# Fitting an antibody to a helix-turn-helix regulator

The surface covered here is a patch of helices and adjoining loops on a helix-turn-helix transcriptional regulator from Actinomyces. The patch is rich in arginine, with lysine, polar and hydrophobic residues among them. The sequence shown may be a single domain of the protein.

Target: MMRASSASRPDLVLSALLVDQAEPWVTTTRRLARSGASAREAARALDWSERTLRRRMLKNFGYGYATLVRVERAHRARSLLQRGLSPADVSAMTGYADQSHLTREFARMVGVTPAQFSEAAKRSTLLPSGSSTVA

The binder is an antibody Fv with a heavy and a light chain.

Starting design: VH: EVKLVESGGGLVQPGGSLRLSCATSGFTFSDYHMAWVRQPPGKALEWLAFIERELEDSTTDYSASVKGRFTISRDNSQSILYLQMNTLRAEDSATYYCARGDFINPEDVYWGQGTLVTVSA VL: QVLMTQTPLSLPVSLGDQASISCRSSQSLQLSPDTNGLEWYLQKPGQSPKLLIYKASNRASGVPDRFSGSGSGTDFTLKISRVEAEDLGVYYCFQDLFDYPTFGGGTKLEIK

In silico complex, binder last:
Amino acid sequence: MMRASSASRPDLVLSALLVDQAEPWVTTTRRLARSGASAREAARALDWSERTLRRRMLKNFGYGYATLVRVERAHRARSLLQRGLSPADVSAMTGYADQSHLTREFARMVGVTPAQFSEAAKRSTLLPSGSSTVA
Amino acid sequence: EVKLVESGGGLVQPGGSLRLSCATSGFTFSDYHMAWVRQPPGKALEWLAFIERELEDSTTDYSASVKGRFTISRDNSQSILYLQMNTLRAEDSATYYCARGDFINPEDVYWGQGTLVTVSA
Amino acid sequence: QVLMTQTPLSLPVSLGDQASISCRSSQSLQLSPDTNGLEWYLQKPGQSPKLLIYKASNRASGVPDRFSGSGSGTDFTLKISRVEAEDLGVYYCFQDLFDYPTFGGGTKLEIK
Repeated sequence: MMRASSASRPDLVLSALLVDQAEPWVTTTRRLARSGASAREAARALDWSERTLRRRMLKNFGYGYATLVRVERAHRARSLLQRGLSPADVSAMTGYADQSHLTREFARMVGVTPAQFSEAAKRSTLLPSGSSTVA
Repeated sequence: EVKLVESGGGLVQPGGSLRLSCATSGFTFSDYHMAWVRQPPGKALEWLAFIERELEDSTTDYSASVKGRFTISRDNSQSILYLQMNTLRAEDSATYYCARGDFINPEDVYWGQGTLVTVSA
Repeated sequence: QVLMTQTPLSLPVSLGDQASISCRSSQSLQLSPDTNGLEWYLQKPGQSPKLLIYKASNRASGVPDRFSGSGSGTDFTLKISRVEAEDLGVYYCFQDLFDYPTFGGGTKLEIK
């Protein structure tokens, strides 16, 4: 069976939100990534080696911890764009080196550019305070 | 159809070098992590090396038995996986398989047919 | 690293017999209360390994229902209810949950 989804839906932020969070280590790991903890710090918090963390991340998320840190940063950027902030302000608030860095990373993690995402959000009949955000 | 074809095996003397290639087709190579696994004649399979997909910056990892001597690499534009083997020893004699890994679904793991490496004086 | 111990190393059978292969890991392979990260592979003569079972008990696509996997934690079993000629080869258990992926030593299923 050819898997239509393996390369056709590169929204890694949405994928991370759908990972089964019944397992405590998954929730803990996402929190550590959001806080900017290193892979070494996250592995230590879980009482795992960095190699074990890498293996468990690949099996559950389909990517490693360093990528999860990038995904969580993009998640925060996505939320700010939905609230109407400009890509320049979002870049500065979320710790991207510049707007070009935000654009490349956001497109890689979310599947569309910040400008495309903002334009789609403006076309919504909902005001910036309305929500179509993923919980 | 997913295809993985190894090549570059052969006879080599101890201390020598070989470069194995794995030509791939039938999938978007840059979206998948890849691995090398070997099997000495009549013995068990041994995982050797792993290289992550392009999104993961092609990060590599190695078994202790080959770290420092073997180098896994990939050419995403040509869809080819490589294994550079240096400082070869008699115990490196084996059939070498490339494998396409899958992060979530082990049913999407595919193996090549293997290439034989013989390290003999 | 995780040691995977298979028994027996050789299992001679007659066609139609039931076969049972054991795998013991040096560390628990349990992922959740109901799931374990153990895989079984079959390598037929002259072929590359093929996945039979994943998560200890789930059959891969195209694998006949005469194959069944069971067990949890550190002890796992692969059973073949009626051995057929195409089932001959070497069976390997496998894990990739820890620092290094490891295979069991293999169990050769062969005709008496």

All structures and binding effects here are computed, and none has been tested by experiment. Residues are numbered sequentially along each chain, without an antibody numbering scheme. Each mutant is built from, and compared with, the best design so far, called the reference. The first reference is the starting design, which has no reliable modeled position on the target.

## 1. Heavy N105F

What happens when an aromatic ring replaces this amide in CDR-H3?

Prediction: Heavy N105F is computed to be neutral. Heavy F105 lies against target A4, near the N-terminus, whereas the asparagine has no dependable placement to compare. Alanine offers a ring little surface, which may explain why the contact brings no clear gain. The reference stays.

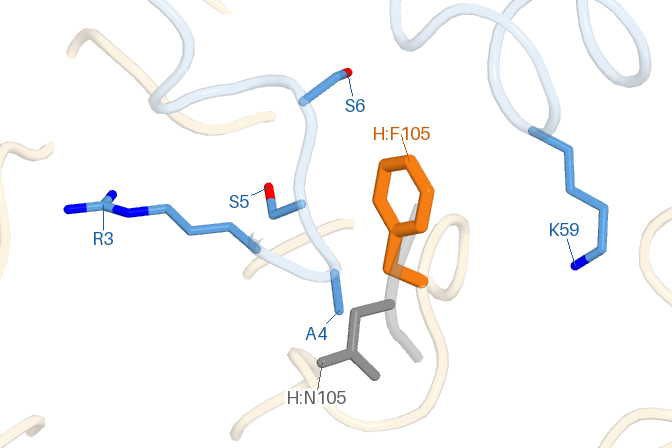
Heavy N105F near target R3, A4, S5, S6 and K59, with the old side chain gray, the new one orange and target residues blue. Only one of the repeated predictions is pictured each time, with dashes for its possible hydrogen bonds; the text follows the consensus of the predictions, so the two can differ.

## 2. Heavy F50M + light Y100R

How does the design fare with two aromatics replaced, in CDR-H2 and CDR-L3?

Prediction: The pair is disfavored by the calculation, and neither substitution is kept. Neither mutant nor reference settles convincingly on the target, so contacts cannot explain the decline. Adding arginine against a basic surface could be costly, but its effect cannot be separated from that of the methionine.

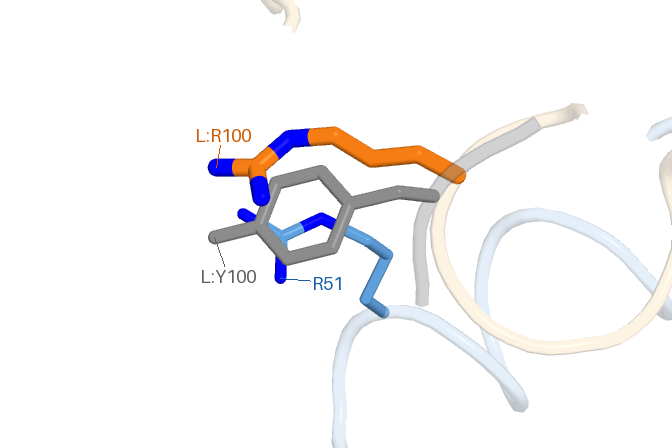
Light Y100R with target R51.

## 3. Light Y100Q

What does glutamine do at the same CDR-L3 position?

Prediction: The mutant performs about as well as the reference in silico. Light Q100 only grazes target R51, while the tyrosine's placement is uncertain. So light a touch probably does little to anchor the antibody, and the reference is unchanged.

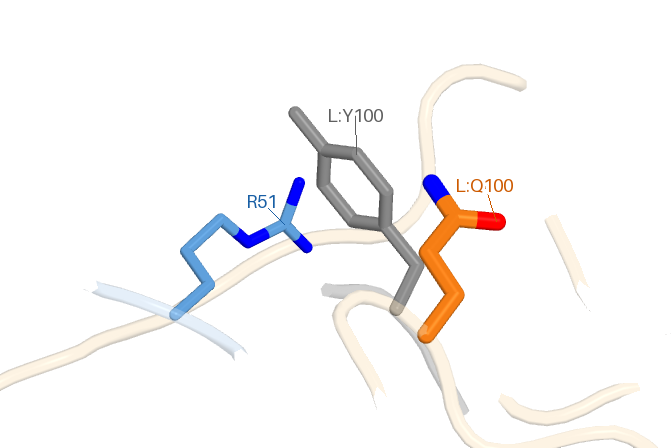
Light Y100Q with target R51.

## 4. Light Y100N

And what of asparagine, one carbon shorter?

Prediction: This substitution is also predicted to be neutral, and it is not adopted. No well-defined complex emerges with either side chain. In this background, neither amide offers an evident advantage over tyrosine.

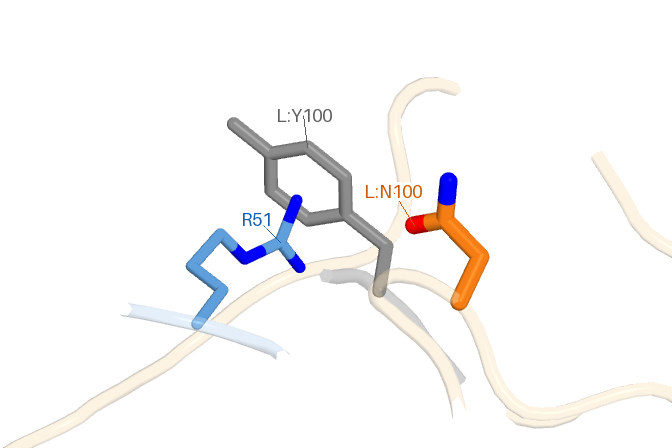
Light Y100N beside target R51.

## 5. Heavy I104Q + light F98N

What follows when a hydrophobic residue in each CDR3 becomes an amide?

Prediction: The mutant is predicted to bind more tightly, and it becomes the reference. Where there was no dependable arrangement, heavy Q104 now hydrogen-bonds to the backbone of target N60 and rests against target G62. Light N98 hydrogen-bonds to target R56.

Amides can pair with exposed polar groups, as the side chains of isoleucine and phenylalanine cannot. These directional bonds plausibly fix the antibody in place, although the credit belongs to the two substitutions together.

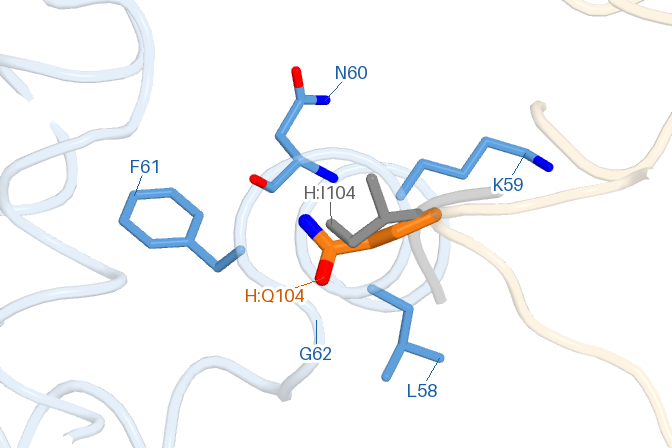
Heavy I104Q with target L58, K59, N60, F61 and G62.

## 6. Heavy E56K + light D99L

What is the effect of turning a CDR-H2 acid into a base and a CDR-L3 acid into a hydrophobic residue?

Prediction: The combination is predicted to be strongly deleterious. In the reference, heavy E56 packs against target Y63 and hydrogen-bonds to target T67 and the backbone of target G64. Light D99 forms a salt bridge with target R51, and its backbone bonds to target T52.

The mutant has no reliable placement. Lysine cannot accept hydrogen bonds as glutamate does, and leucine cannot pair with a charge, so either substitution could be responsible. Both acids stay.

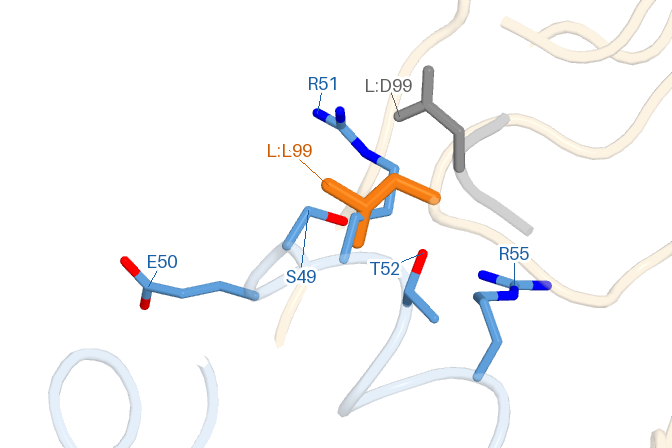
Light D99L near target S49, E50, R51, T52 and R55, with the mutant laid onto the reference's pose.

## 7. Light D99W

What if light D99 alone changes, this time to tryptophan?

Prediction: The mutant underperforms in silico and is set aside. The salt bridge to target R51 is no longer possible, and the complex becomes uncertain. Tryptophan can stack against arginine, but here it apparently cannot stand in for a small carboxylate. Lost charge, added bulk or both may be the cause.

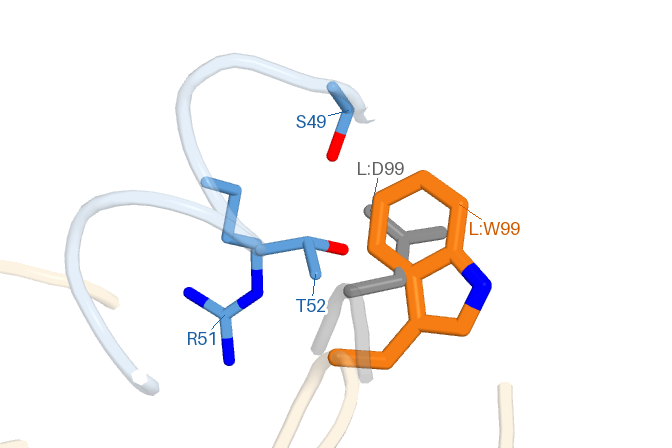
Light D99W with target S49, R51 and T52.

## 8. Heavy F103Y

How much does one added hydroxyl in CDR-H3 matter?

Prediction: The calculation strongly favors heavy F103Y, which joins the reference. The phenylalanine lies against target R55, L58 and K59, while the tyrosine keeps only L58 and K59. Elsewhere, light D96 gains a backbone hydrogen bond to target R55 and a salt bridge with target K59, and heavy E56 reaches target L58.

No bond from the hydroxyl itself is evident. The more polar ring may sit differently, letting light D96 engage the basic residues more fully.

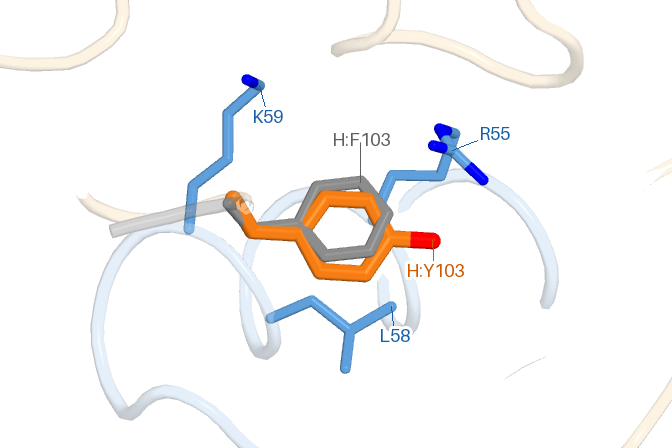
Heavy F103Y with target R55, L58 and K59.

## 9. Heavy D102F + heavy Y103Q

What results from moving the aromatic ring one position earlier in CDR-H3 and leaving glutamine in its place?

Prediction: This mutant is predicted to bind far more weakly, so the reference stands. Heavy D102 has no persistent target contact, and its replacement only brushes target L58. Heavy Q103 skims target L58 and K59, where tyrosine packs against both.

Heavy F50 gains contact with target L58, and light E39 pairs with target K59. However, heavy E56 leaves target L58, heavy Q104 leaves target G62, and light D96 loses its backbone bond to target R55. The relocated ring seems a poor replacement, though removing the aspartate may also contribute.

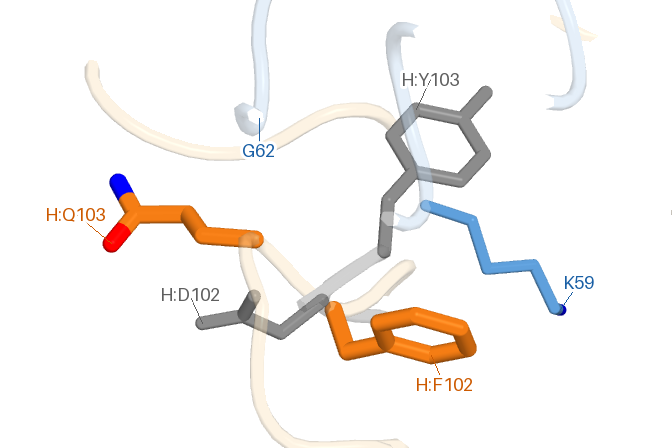
Heavy D102F + heavy Y103Q with target K59 and G62, the reference binder laid onto the mutant's pose.

## 10. Heavy E52R

What does a charge reversal do at this CDR-H2 position?

Prediction: Heavy E52R is computed to be highly unfavorable and is discarded. The glutamate forms a salt bridge with target R54, whereas the arginine mutant finds no convincing position on the target. A long, positive side chain facing another arginine probably brings repulsion and crowding.

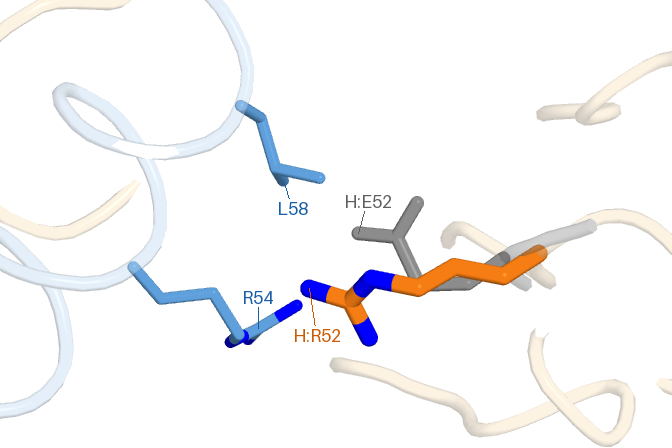
Heavy E52R near target R54 and L58, with the mutant laid onto the reference's pose.

## 11. Light D96P

How does CDR-L3 respond to proline in place of this aspartate?

Prediction: The substitution is heavily disfavored by the calculation, and aspartate stays. In the reference, light D96 forms salt bridges with target R55 and K59, and its backbone hydrogen-bonds to R55. With proline, the complex is no longer well defined. Proline removes the charge and constrains the backbone, so it likely disturbs both kinds of interaction.

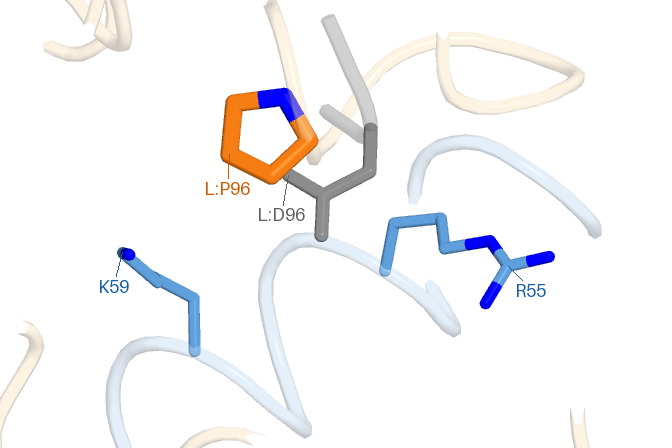
Light D96P with target R55 and K59.

## 12. Heavy E52S

What happens with a small, uncharged residue at heavy position 52?

Prediction: Heavy E52S is predicted to be beneficial and is carried forward. The salt bridge with target R54 disappears, and serine makes no lasting target contact. Instead, heavy H33 and F50 now pack against target L58, which heavy E56 leaves, and heavy H33 hydrogen-bonds to the backbone of target G62.

The smaller side chain probably lets its neighbors approach the target. This also suggests that arginine's penalty in mutant 10 reflects its size or charge more than the missing salt bridge.

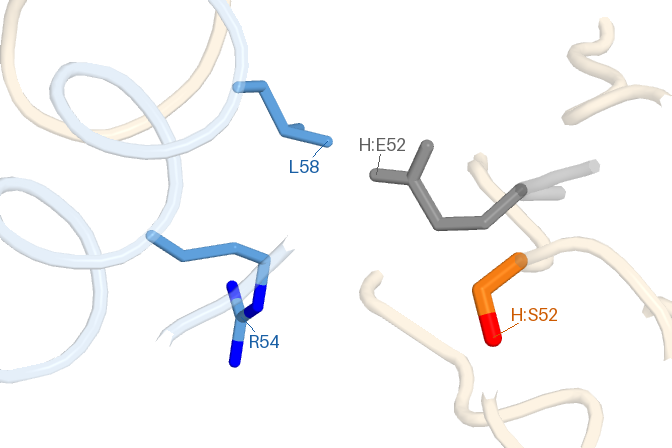
Heavy E52S with target R54 and L58.

## 13. Light D96E

What changes if this acid keeps its charge but grows by one carbon?

Prediction: The mutant is predicted to bind more weakly and is not retained. Glutamate preserves the salt bridge with target K59 but loses the backbone bond to target R55.

The heavy chain shifts too. Heavy H33 loses its bond to target G62, and heavy L55 gives up target R70 and R108 while gaining target Y63. Heavy E56 picks up target R54 and L58. Charge alone appears insufficient, and aspartate's shorter reach may keep both chains better aligned.

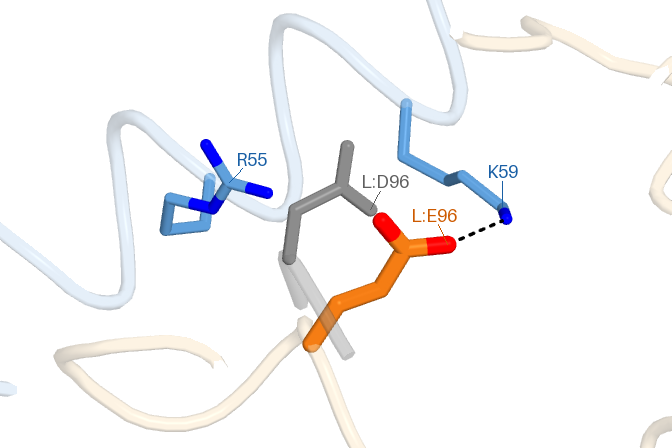
Light D96E with target R55 and K59.

## 14. Heavy Y103F

With serine now at heavy position 52, what does a return to phenylalanine at 103 do?

Prediction: The mutant underperforms by a wide margin in silico, so tyrosine remains. Heavy Y103 packs against target L58 and K59 and bonds to K59 through its own backbone. Phenylalanine keeps the packing and again touches target R55, but loses that bond. The light D96 salt bridge to target K59 and the heavy H33 bond to target G62 also vanish.

Together with mutant 8, this suggests that tyrosine supports the surrounding polar contacts in both backgrounds.

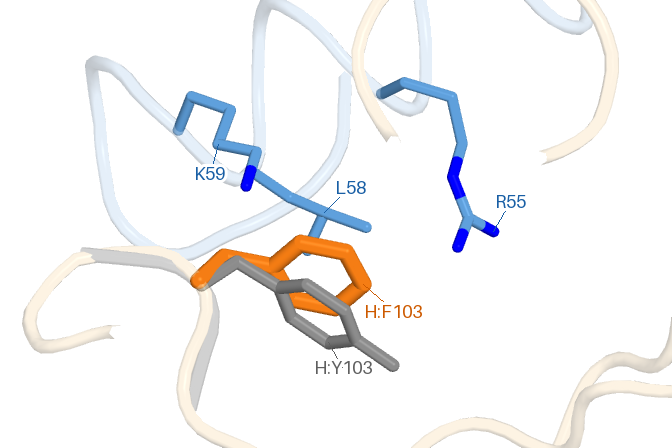
Heavy Y103F with target R55, L58 and K59.

## What this target asks of a binder

The best design is mutant 12, carrying heavy E52S + heavy F103Y + heavy I104Q + light F98N. It far outperforms the starting design in silico and has a confidently modeled interface.

Final design: VH: EVKLVESGGGLVQPGGSLRLSCATSGFTFSDYHMAWVRQPPGKALEWLAFISRELEDSTTDYSASVKGRFTISRDNSQSILYLQMNTLRAEDSATYYCARGDYQNPEDVYWGQGTLVTVSA VL: QVLMTQTPLSLPVSLGDQASISCRSSQSLQLSPDTNGLEWYLQKPGQSPKLLIYKASNRASGVPDRFSGSGSGTDFTLKISRVEAEDLGVYYCFQDLNDYPTFGGGTKLEIK

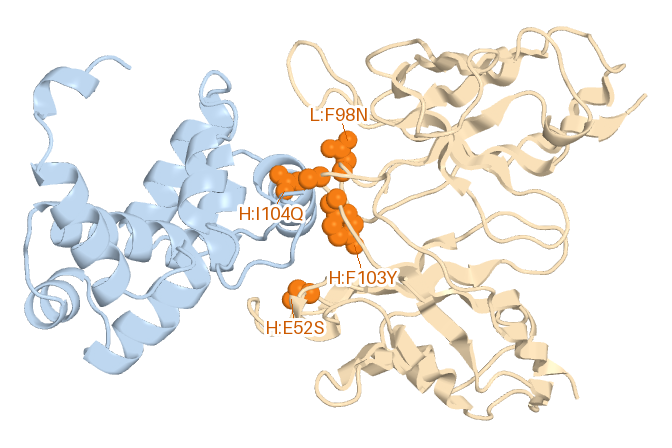
The whole final complex, with the target pale blue, the binder pale orange and side chains that differ from the start as orange spheres.

The predictions favor acids placed precisely against the basic helix: aspartate at light 96 for target K59 and R55, and at light 99 for target R51. Light E39 also pairs with target K59, and the framework residue heavy D61 with target R51 and R54, though neither position is varied here.

Around target L58, they favor tyrosine at heavy 103 and a small residue at heavy 52, which seems to make room for heavy H33 and F50. Amides at heavy 104 and light 98, favored as a pair, bond to the target N60 backbone and target R56. Heavy E56 supplies hydrogen bonds to target G64 and T67, while heavy L55 gives hydrophobic contact with target L12, R108 and M109.

The calculation advises against arginine opposite target R54, tryptophan at light 99, proline or a longer acid at light 96, and phenylalanine at heavy 103. Overall it favors matching charge and shape together, even giving up a salt bridge where neighboring residues then fit better.